The binder covers a largely helical face of a phage tail assembly protein, where methionines and aromatic residues form a hydrophobic patch bordered by charged side chains, amides and loops. All the structures here are computed, and every statement about binding comes from a prediction rather than a measurement.

The target's sequence is: MAKTDFKVIDISMKITNQLPMIRITEDLVVTVNNRKSTILNIQAMAQEAENKENKDDMAFMIKGLEMLVGKDASDKIEALDLPIPEYKEMYNTIMQVAMGTYGEEQTPSA

The starting design, an 88-residue minibinder, is: SSSSSAERFRRRLFSALERKYRRLEELLAKGLKDEAISYFEEVKFYFYFAFFLARLAGPDNKEAQELYRKARKRYRSLEKKIEEILSQ

The predicted pose of the binder on its target:
């Protein structure tokens, strides 16, 4: 089989199986878990929250953060007690990385 | 500045979702039911990320809430069509 007409398409050079990382502060670097299973679980959580009209936005966002960066990193982020605008910008960056779209919004200037 | 970056990302996501809605509608119009069912999973993925971004923006962000409201209405319409196909 291996030495006949069979052809193997090799994509192993394109598969790194590495998760992206973000530096939140000088002392805090987090790994963003954008694995398929995690993203699907986040989708399911969002669907449940949307269907139940859950109004506790902060609890929802904290749980989502924990799923994206893990419990330990999430706890460290929450301990920073960031100002709301900085918290939102950090979270947005994490979401962009999770979607694989970070950098597409970079413009030199207005 | 940071709200400007977040605003651009959110707008891009909702634009991508709009394009996916149009592709799903095209598949349904052509009667390509199996393809539509499969593609709906990608539409669902983007819709719930859009929901996530709207929640992050907060209720005071009227642009984000309006984008979400319109996207939700269209999503539920398409979801119903897919459910009807699956129930047959």
């Amino acid at each position: 089989m291996a030495k006949t007409d069979f052809k193997v398409i090799d994509i192993s050079m394109k598969i790194t199986n590495q998760l992206p990382m973000i530096r939140i502060t000088e002392d805090l670097v987090v790994t963003v878990n954008n694995r398929k299973s995690t993203i699907l679980n986040i989708q399911a959580m969002a669907q449940e929250a949307e269907n139940k009209e859950n109004k506790d936005d902060m609890a929802f966002m904290i749980k989502g953060l924990e799923m994206l960066v893990g419990k330990d990193a999430s706890d460290k982020i929450e301990a920073l007690d960031l100002p709301i605008p900085e918290y939102k910008e950090m979270y947005n960056t994490i979401m962009q990385v999770a979607m694989g779209t970070y950098g597409e919004e970079q413009t030199p200037s207005a | 500045s940071s709200s400007s970056s977040a605003e651009r990302f959110r707008r891009r996501l909702f634009s991508a979702l709009e394009r996916k809605y149009r592709r799903l509608e095209e598949l349904l119009a052509k009667g390509l039911k199996d393809e539509a069912i499969s593609y709906f999973e990608e539409v669902k993925f983007y819709f719930y990320f859009a929901f996530f971004l709207a929640r992050l923006a907060g209720p005071d962000n009227k642009e984000a809430q309006e984008l979400y409201r319109k996207a939700r209405k269209r999503y539920r319409s398409l979801e119903k069509k897919i459910e009807e196909i699956l129930s047959q």

The binder's second helix lays F45, F49, F52 and L56 across the patch, which includes target I39, I42, F60, M61, Y91, M95 and M99. Its first helix runs past target N92 and Q96, and its third reaches target E50. Each trial modifies the reference, the best design up to that point.

In the first trial, F47Y is favored by the calculation. On the binder's second helix, F47 has no consistent contact with the target, whereas tyrosine rests against target E50 and hydrogen bonds to it. The added hydroxyl probably lets the ring make use of a carboxylate already within reach. Y47 enters the reference.

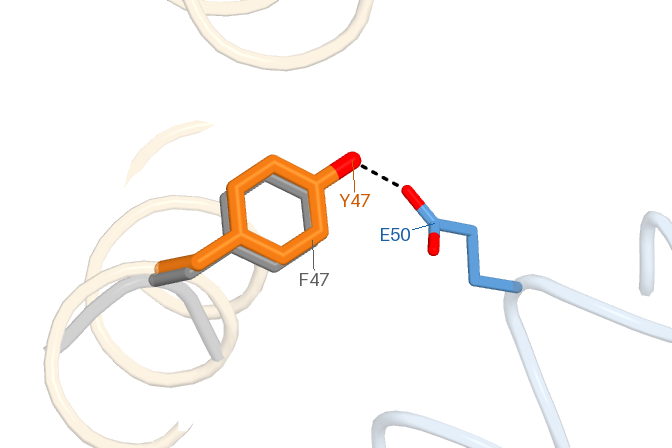
F47Y beside target E50, with the old side chain in gray, the new one in orange and target residues in blue. Each close-up shows one of several predicted models, with close polar atoms joined by dashes; the text follows the consensus of the predictions, so the two can differ.

With L56M, predicted binding is sharply reduced. Near the end of the second helix, leucine fits against target M61, K88, Y91 and N92. Methionine keeps three of these partners and meets K88 through a backbone hydrogen bond. Binder F9 gains a backbone hydrogen bond to target E105, but binder F52 loses target M61 and G64, and binder A6 loses target N92. The site seems to need leucine's branched shape as well as its hydrophobicity, and L56 stays.

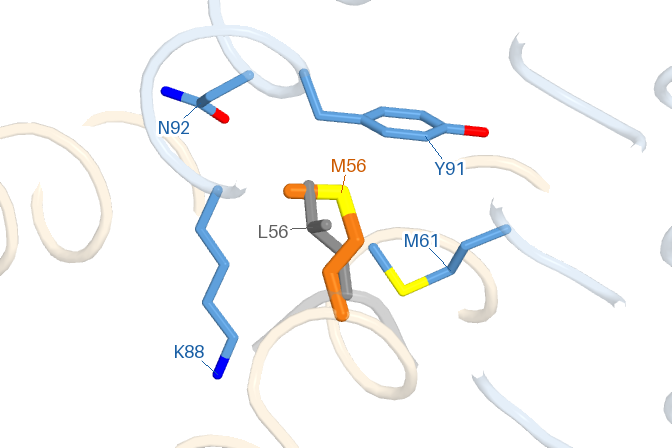
L56M among target M61, K88, Y91 and N92.

S5Y+Y48R+F52V+L53I ranks far lower, and the variant cannot be placed reliably on the target. In the reference, binder S5 only grazes the surface, but Y48 lies along target Q43, A46 and Q47 and hydrogen bonds to E50. Binder F52 spans the hydrophobic patch, with L53 beside it on target M95. Removing two interface rings at once is a plausible cause, though no single substitution can be blamed. None is kept.

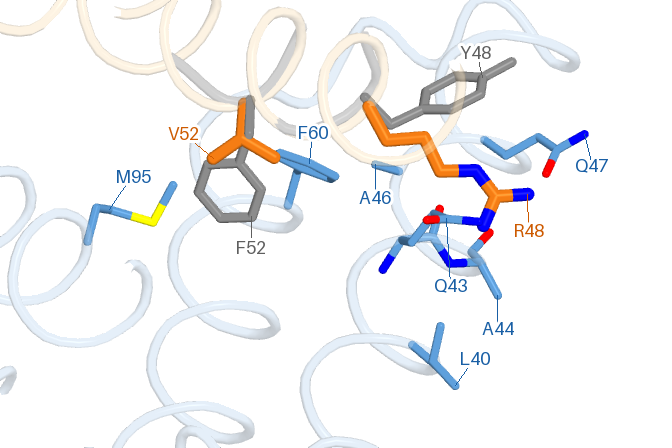
F52V and Y48R, overlaid on the earlier design's pose, with target Q43, A46, Q47, F60 and M95.

L56H is predicted to weaken binding greatly, and it too yields no dependable model of the complex. A flat, polar imidazole is presumably a poor replacement for leucine between target M61, Y91 and the aliphatic stem of K88. The reference keeps its leucine.

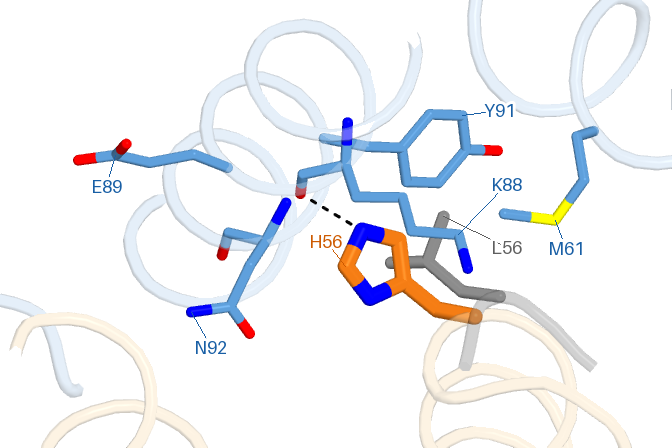
L56H with target M61, K88, E89, Y91 and N92.

F49E is strongly disfavored by the calculation. Midway along the second helix, F49 covers target M95 and M99, while glutamate reaches only M99. Nearby contacts go too, with binder F45 and Y46 leaving target M99 and binder K44 leaving target Q43. Methionines offer a carboxylate no compensation for shedding water, which probably explains why this stretch loosens. F49 is retained.

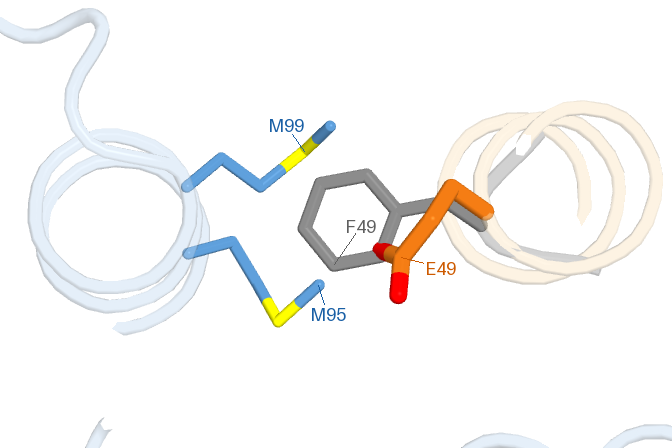
F49E beside target M95 and M99.

For R12N+R19E+F49V+L56T, the calculation predicts a much less stable complex. On the first helix, N12 only brushes target E105, which arginine lay against, and position 19 goes from marginal contact to none that persists. On the second, V49 gives up target M95, and T56 loses its packing against target K88 and N92, though it makes a backbone hydrogen bond to K88. Binder F52 and L53 also shed contacts. Shrinking two central side chains likely leaves the patch underfilled, but the four effects cannot be separated, and the set is dropped.

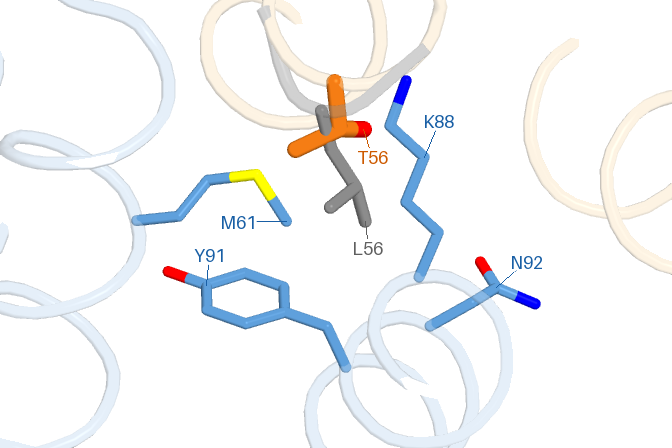
L56T with target M61, K88, Y91 and N92.

F9Y improves predicted binding. Phenylalanine at this first-helix position lies on target M95 and Q96. Tyrosine keeps Q96 and trades M95 for target T101, which it both touches and hydrogen bonds to. That polar anchor at the edge of the patch apparently outweighs the lost methionine contact and a lost contact between binder F52 and target G64. Y9 joins Y47 in the reference.

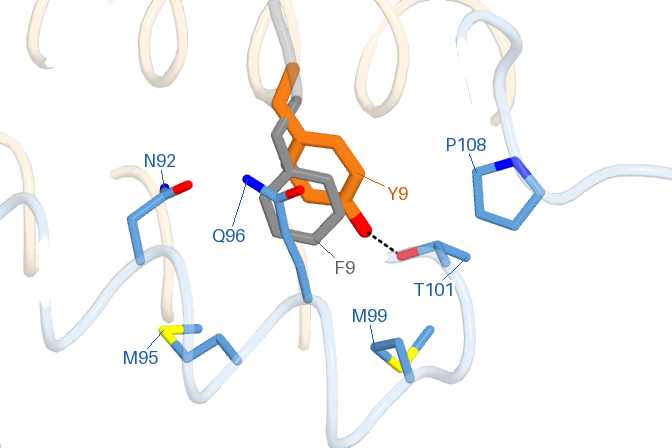
F9Y with target N92, M95, Q96, M99 and T101.

K44I ranks lower. Both side chains lean on target Q43 from the second helix, while elsewhere binder R12 gains target E104 and binder R55 loses its packing against target D57. These shifts do not clearly explain the result, although a flexible lysine may suit the polar rim better than isoleucine. K44 stays.

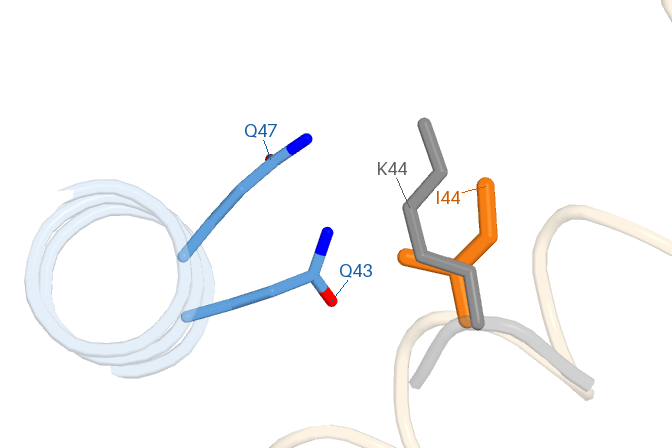
K44I near target Q43 and Q47.

A57E is predicted to destabilize the complex. At the end of the second helix, either residue makes a backbone hydrogen bond to target K88, and glutamate adds no salt bridge despite the nearby lysine. Binder L13 picks up target M99 as binder A6 loses target N92. The extra charge appears to earn nothing, though the source of the penalty is unclear. Alanine is kept.

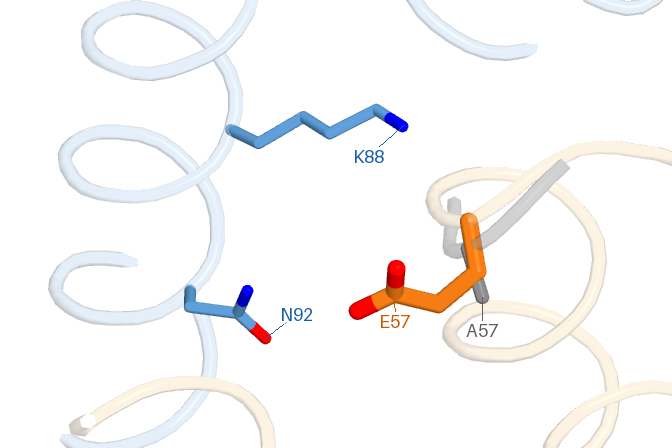
A57E near target K88 and N92.

R72Q leaves predicted binding essentially unchanged. The salt bridge from this third-helix position to target E50 becomes a hydrogen bond, and binder L53 loses touch with target M95. Several binder side chains share E50, so a neutral donor may be enough here. With no gain, the reference retains R72.

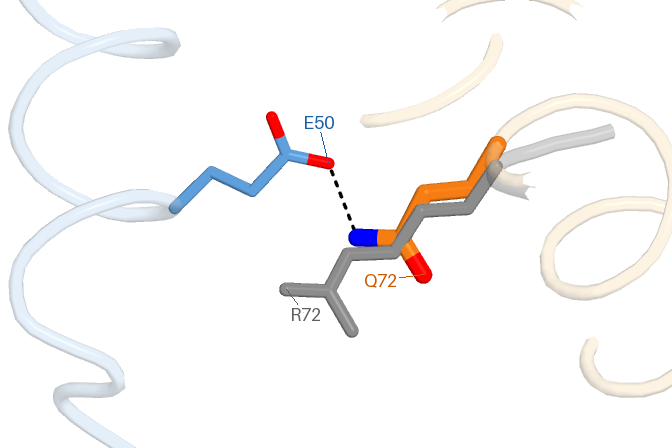
R72Q beside target E50.

A16H+Y39Q+F45L+F52I is predicted to strengthen binding. Binder H16 just reaches target E104, and position 39 has no lasting contact before or after. L45 keeps target I39, loses M99 and gains a backbone hydrogen bond to Q43. I52 keeps target F60 and M95 and adds A46, while giving up I42, M61 and Y91. Binder F49 now reaches target I42. Smaller aliphatic side chains may let the second helix settle differently into the patch, but the credit belongs to the set. All four are carried forward.

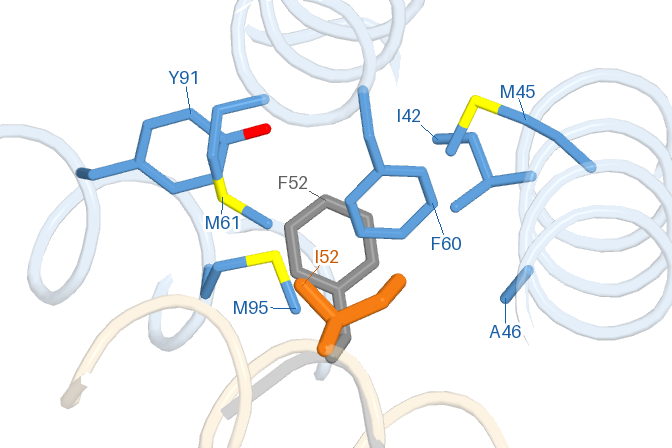
F52I with target I42, A46, F60, M61, Y91 and M95.

A6S ranks about level with the reference. Early in the first helix, serine preserves alanine's contact with target N92 and adds a hydrogen bond to target E89, while binder R55 loses its packing on target D57. A hydrogen bond at the rim may do little more than replace one to water. A6 remains.

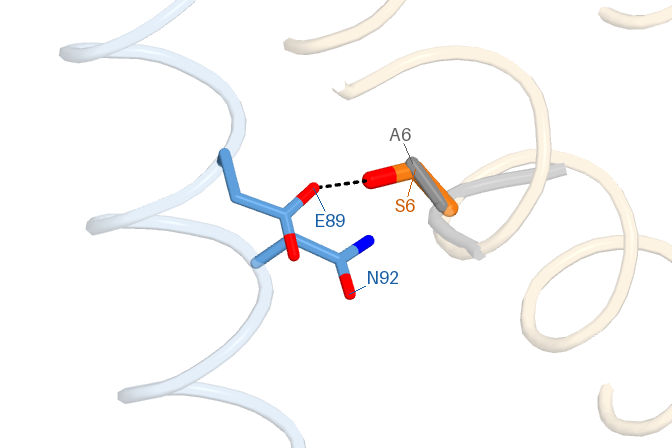
A6S beside target E89 and N92.

With R8W, predicted binding hardly moves. Arginine at this first-helix position has no regular partner, and tryptophan lies against target E105. That glutamate belongs to a loop near the target's C-terminus, which may be too mobile and polar to reward a large ring. The substitution is not adopted.

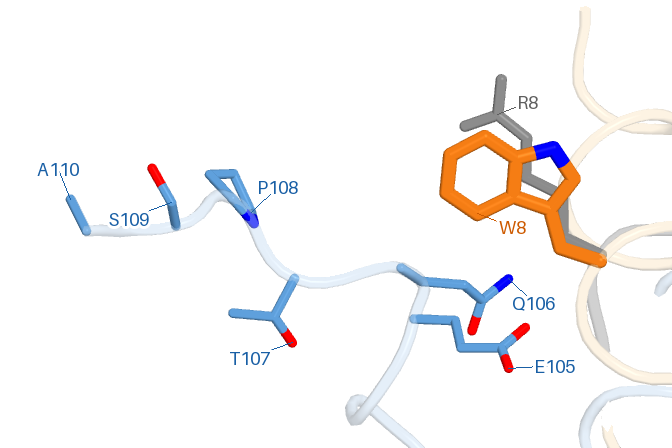
R8W alongside the target segment from E105 to A110.

L56K is predicted to destabilize the complex severely. Lysine still lies against target M61, K88 and Y91, and it hydrogen bonds to N92. Binder R55 gains contacts with target N54, but binder F51 loses target F60, binder L53 loses target M95, and the backbone hydrogen bond from binder A57 to target K88 disappears. A positive charge beside K88 may add to the cost, but the shared lesson with methionine and histidine seems to be that this site needs a compact, branched hydrocarbon. L56 stays.

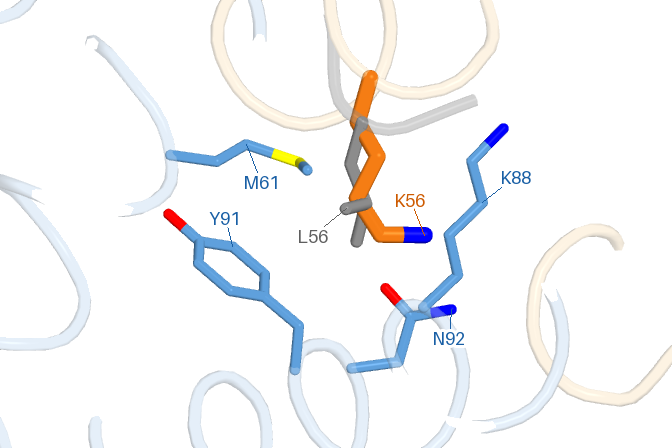
L56K among target M61, K88, Y91 and N92.

The calculation favors F51Y. This second-helix ring stays against target A46, E50 and F60, though it no longer touches A49. Binder R55 gains hydrogen bonds to target N54, including its backbone, and binder Y9 gains target N92. Tyrosine has no hydrogen bond of its own to the target, so the benefit may be indirect, with the ring seating its neighbors better at the polar boundary. Y51 goes into the reference.

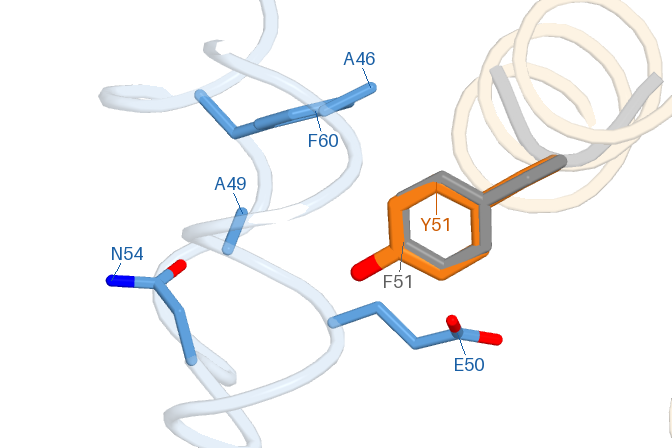
F51Y with target A46, A49, E50, N54 and F60.

Y51H reduces predicted binding. Histidine touches the same target residues, A46, E50 and F60, and binder R55 even adds a hydrogen bond to the backbone of target D56. The contacts alone do not account for the drop, but a smaller, more polar ring may cover A46 and F60 less well. Y51 is kept.

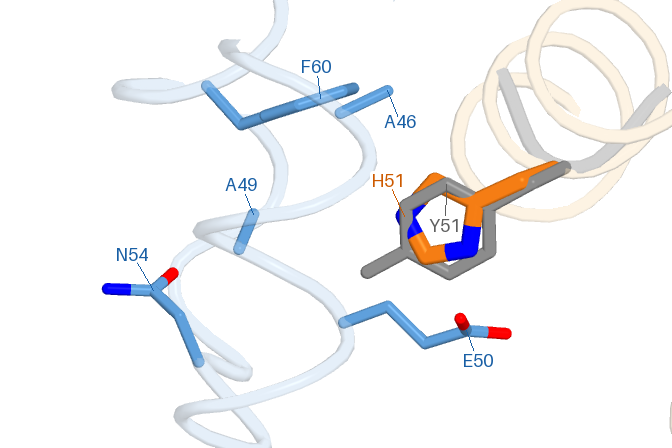
Y51H with target A46, A49, E50, N54 and F60.

A6D makes no real difference to the ranking. Alanine in this reference touches target N92 and makes a backbone hydrogen bond to target E89. Aspartate instead hydrogen bonds to N92, and binder S4 loses its hydrogen bond to E89. As with serine, small side chains at this edge seem interchangeable, and the reference is unaltered.

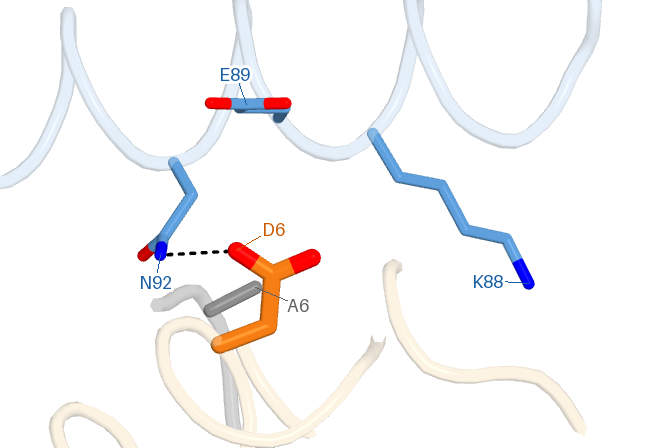
A6D near target K88, E89 and N92.

L13M+Y48L+R55L+R72A ranks far below the reference, with no trustworthy bound arrangement. Binder L13 had only skimmed target M99, but the other three made polar contacts. Binder Y48 hydrogen bonded to target E50, and binder R72 formed a salt bridge with it. Binder R55 paired with target D57, hydrogen bonded to N54 and lay against F60. Nonpolar replacements cannot supply those bonds, whose combined loss is a likely cause, though the individual shares are unknown. The set is discarded.

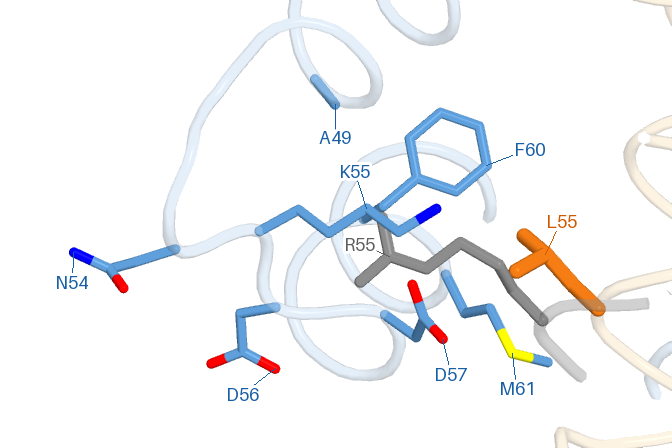
R55L with target N54, K55, D56, D57 and F60.

After L53M, predicted binding is much the same. Methionine keeps this second-helix position on target M95 and extends to N92. Binder S5 gains a hydrogen bond to target N92, while binder L56 loses that residue and binder S4 loses target E89. The exchanges appear to balance, suggesting more latitude here than at position 56. L53 stays.

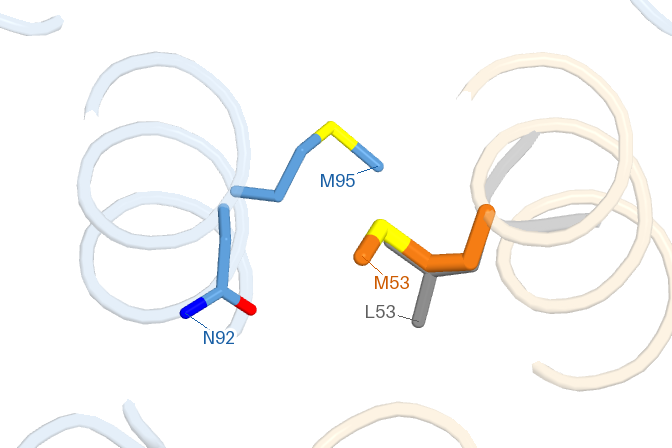
L53M beside target N92 and M95.

The best design overall is the reference established by F51Y. It carries F9Y+A16H+Y39Q+F45L+F47Y+F51Y+F52I, ranks far above the start and has a confidently predicted interface.

Its sequence is: SSSSSAERYRRRLFSHLERKYRRLEELLAKGLKDEAISQFEEVKLYYYFAYILARLAGPDNKEAQELYRKARKRYRSLEKKIEEILSQ

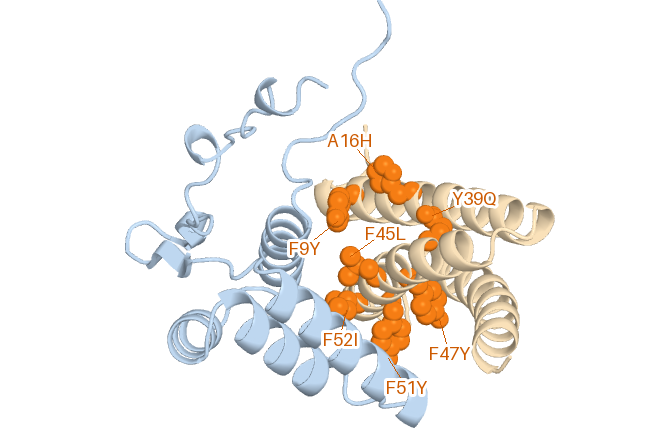
The whole final complex, with the target in pale blue, the binder in pale orange and side chains that differ from the start as orange spheres.

Against this target, the predictions favor a hydrophobic center on the binder's second helix. They prefer leucine at 56, against target M61, K88, Y91 and N92, and phenylalanine at 49, over target M95 and M99. Binder L45 and I52, favored as part of a set, and leucine or methionine at 53 complete that center. At its boundary they favor tyrosines, with binder Y9 reaching target T101, binder Y47 reaching target E50, and binder Y51 covering target A46 and F60.

The favored design also surrounds target E50 with polar partners, including binder Y48, Y68, R72 and R76, although glutamine serves about as well at 72. It sets binder R55 against target N54 and D57, a pairing altered only alongside other substitutions. The predictions argue against charge in the center, any of the tested replacements for L56, histidine at 51, isoleucine at 44, glutamate at 57, and stripping several aromatic or polar anchors at once. Extra contacts from binder positions 6 and 8 bring no predicted gain.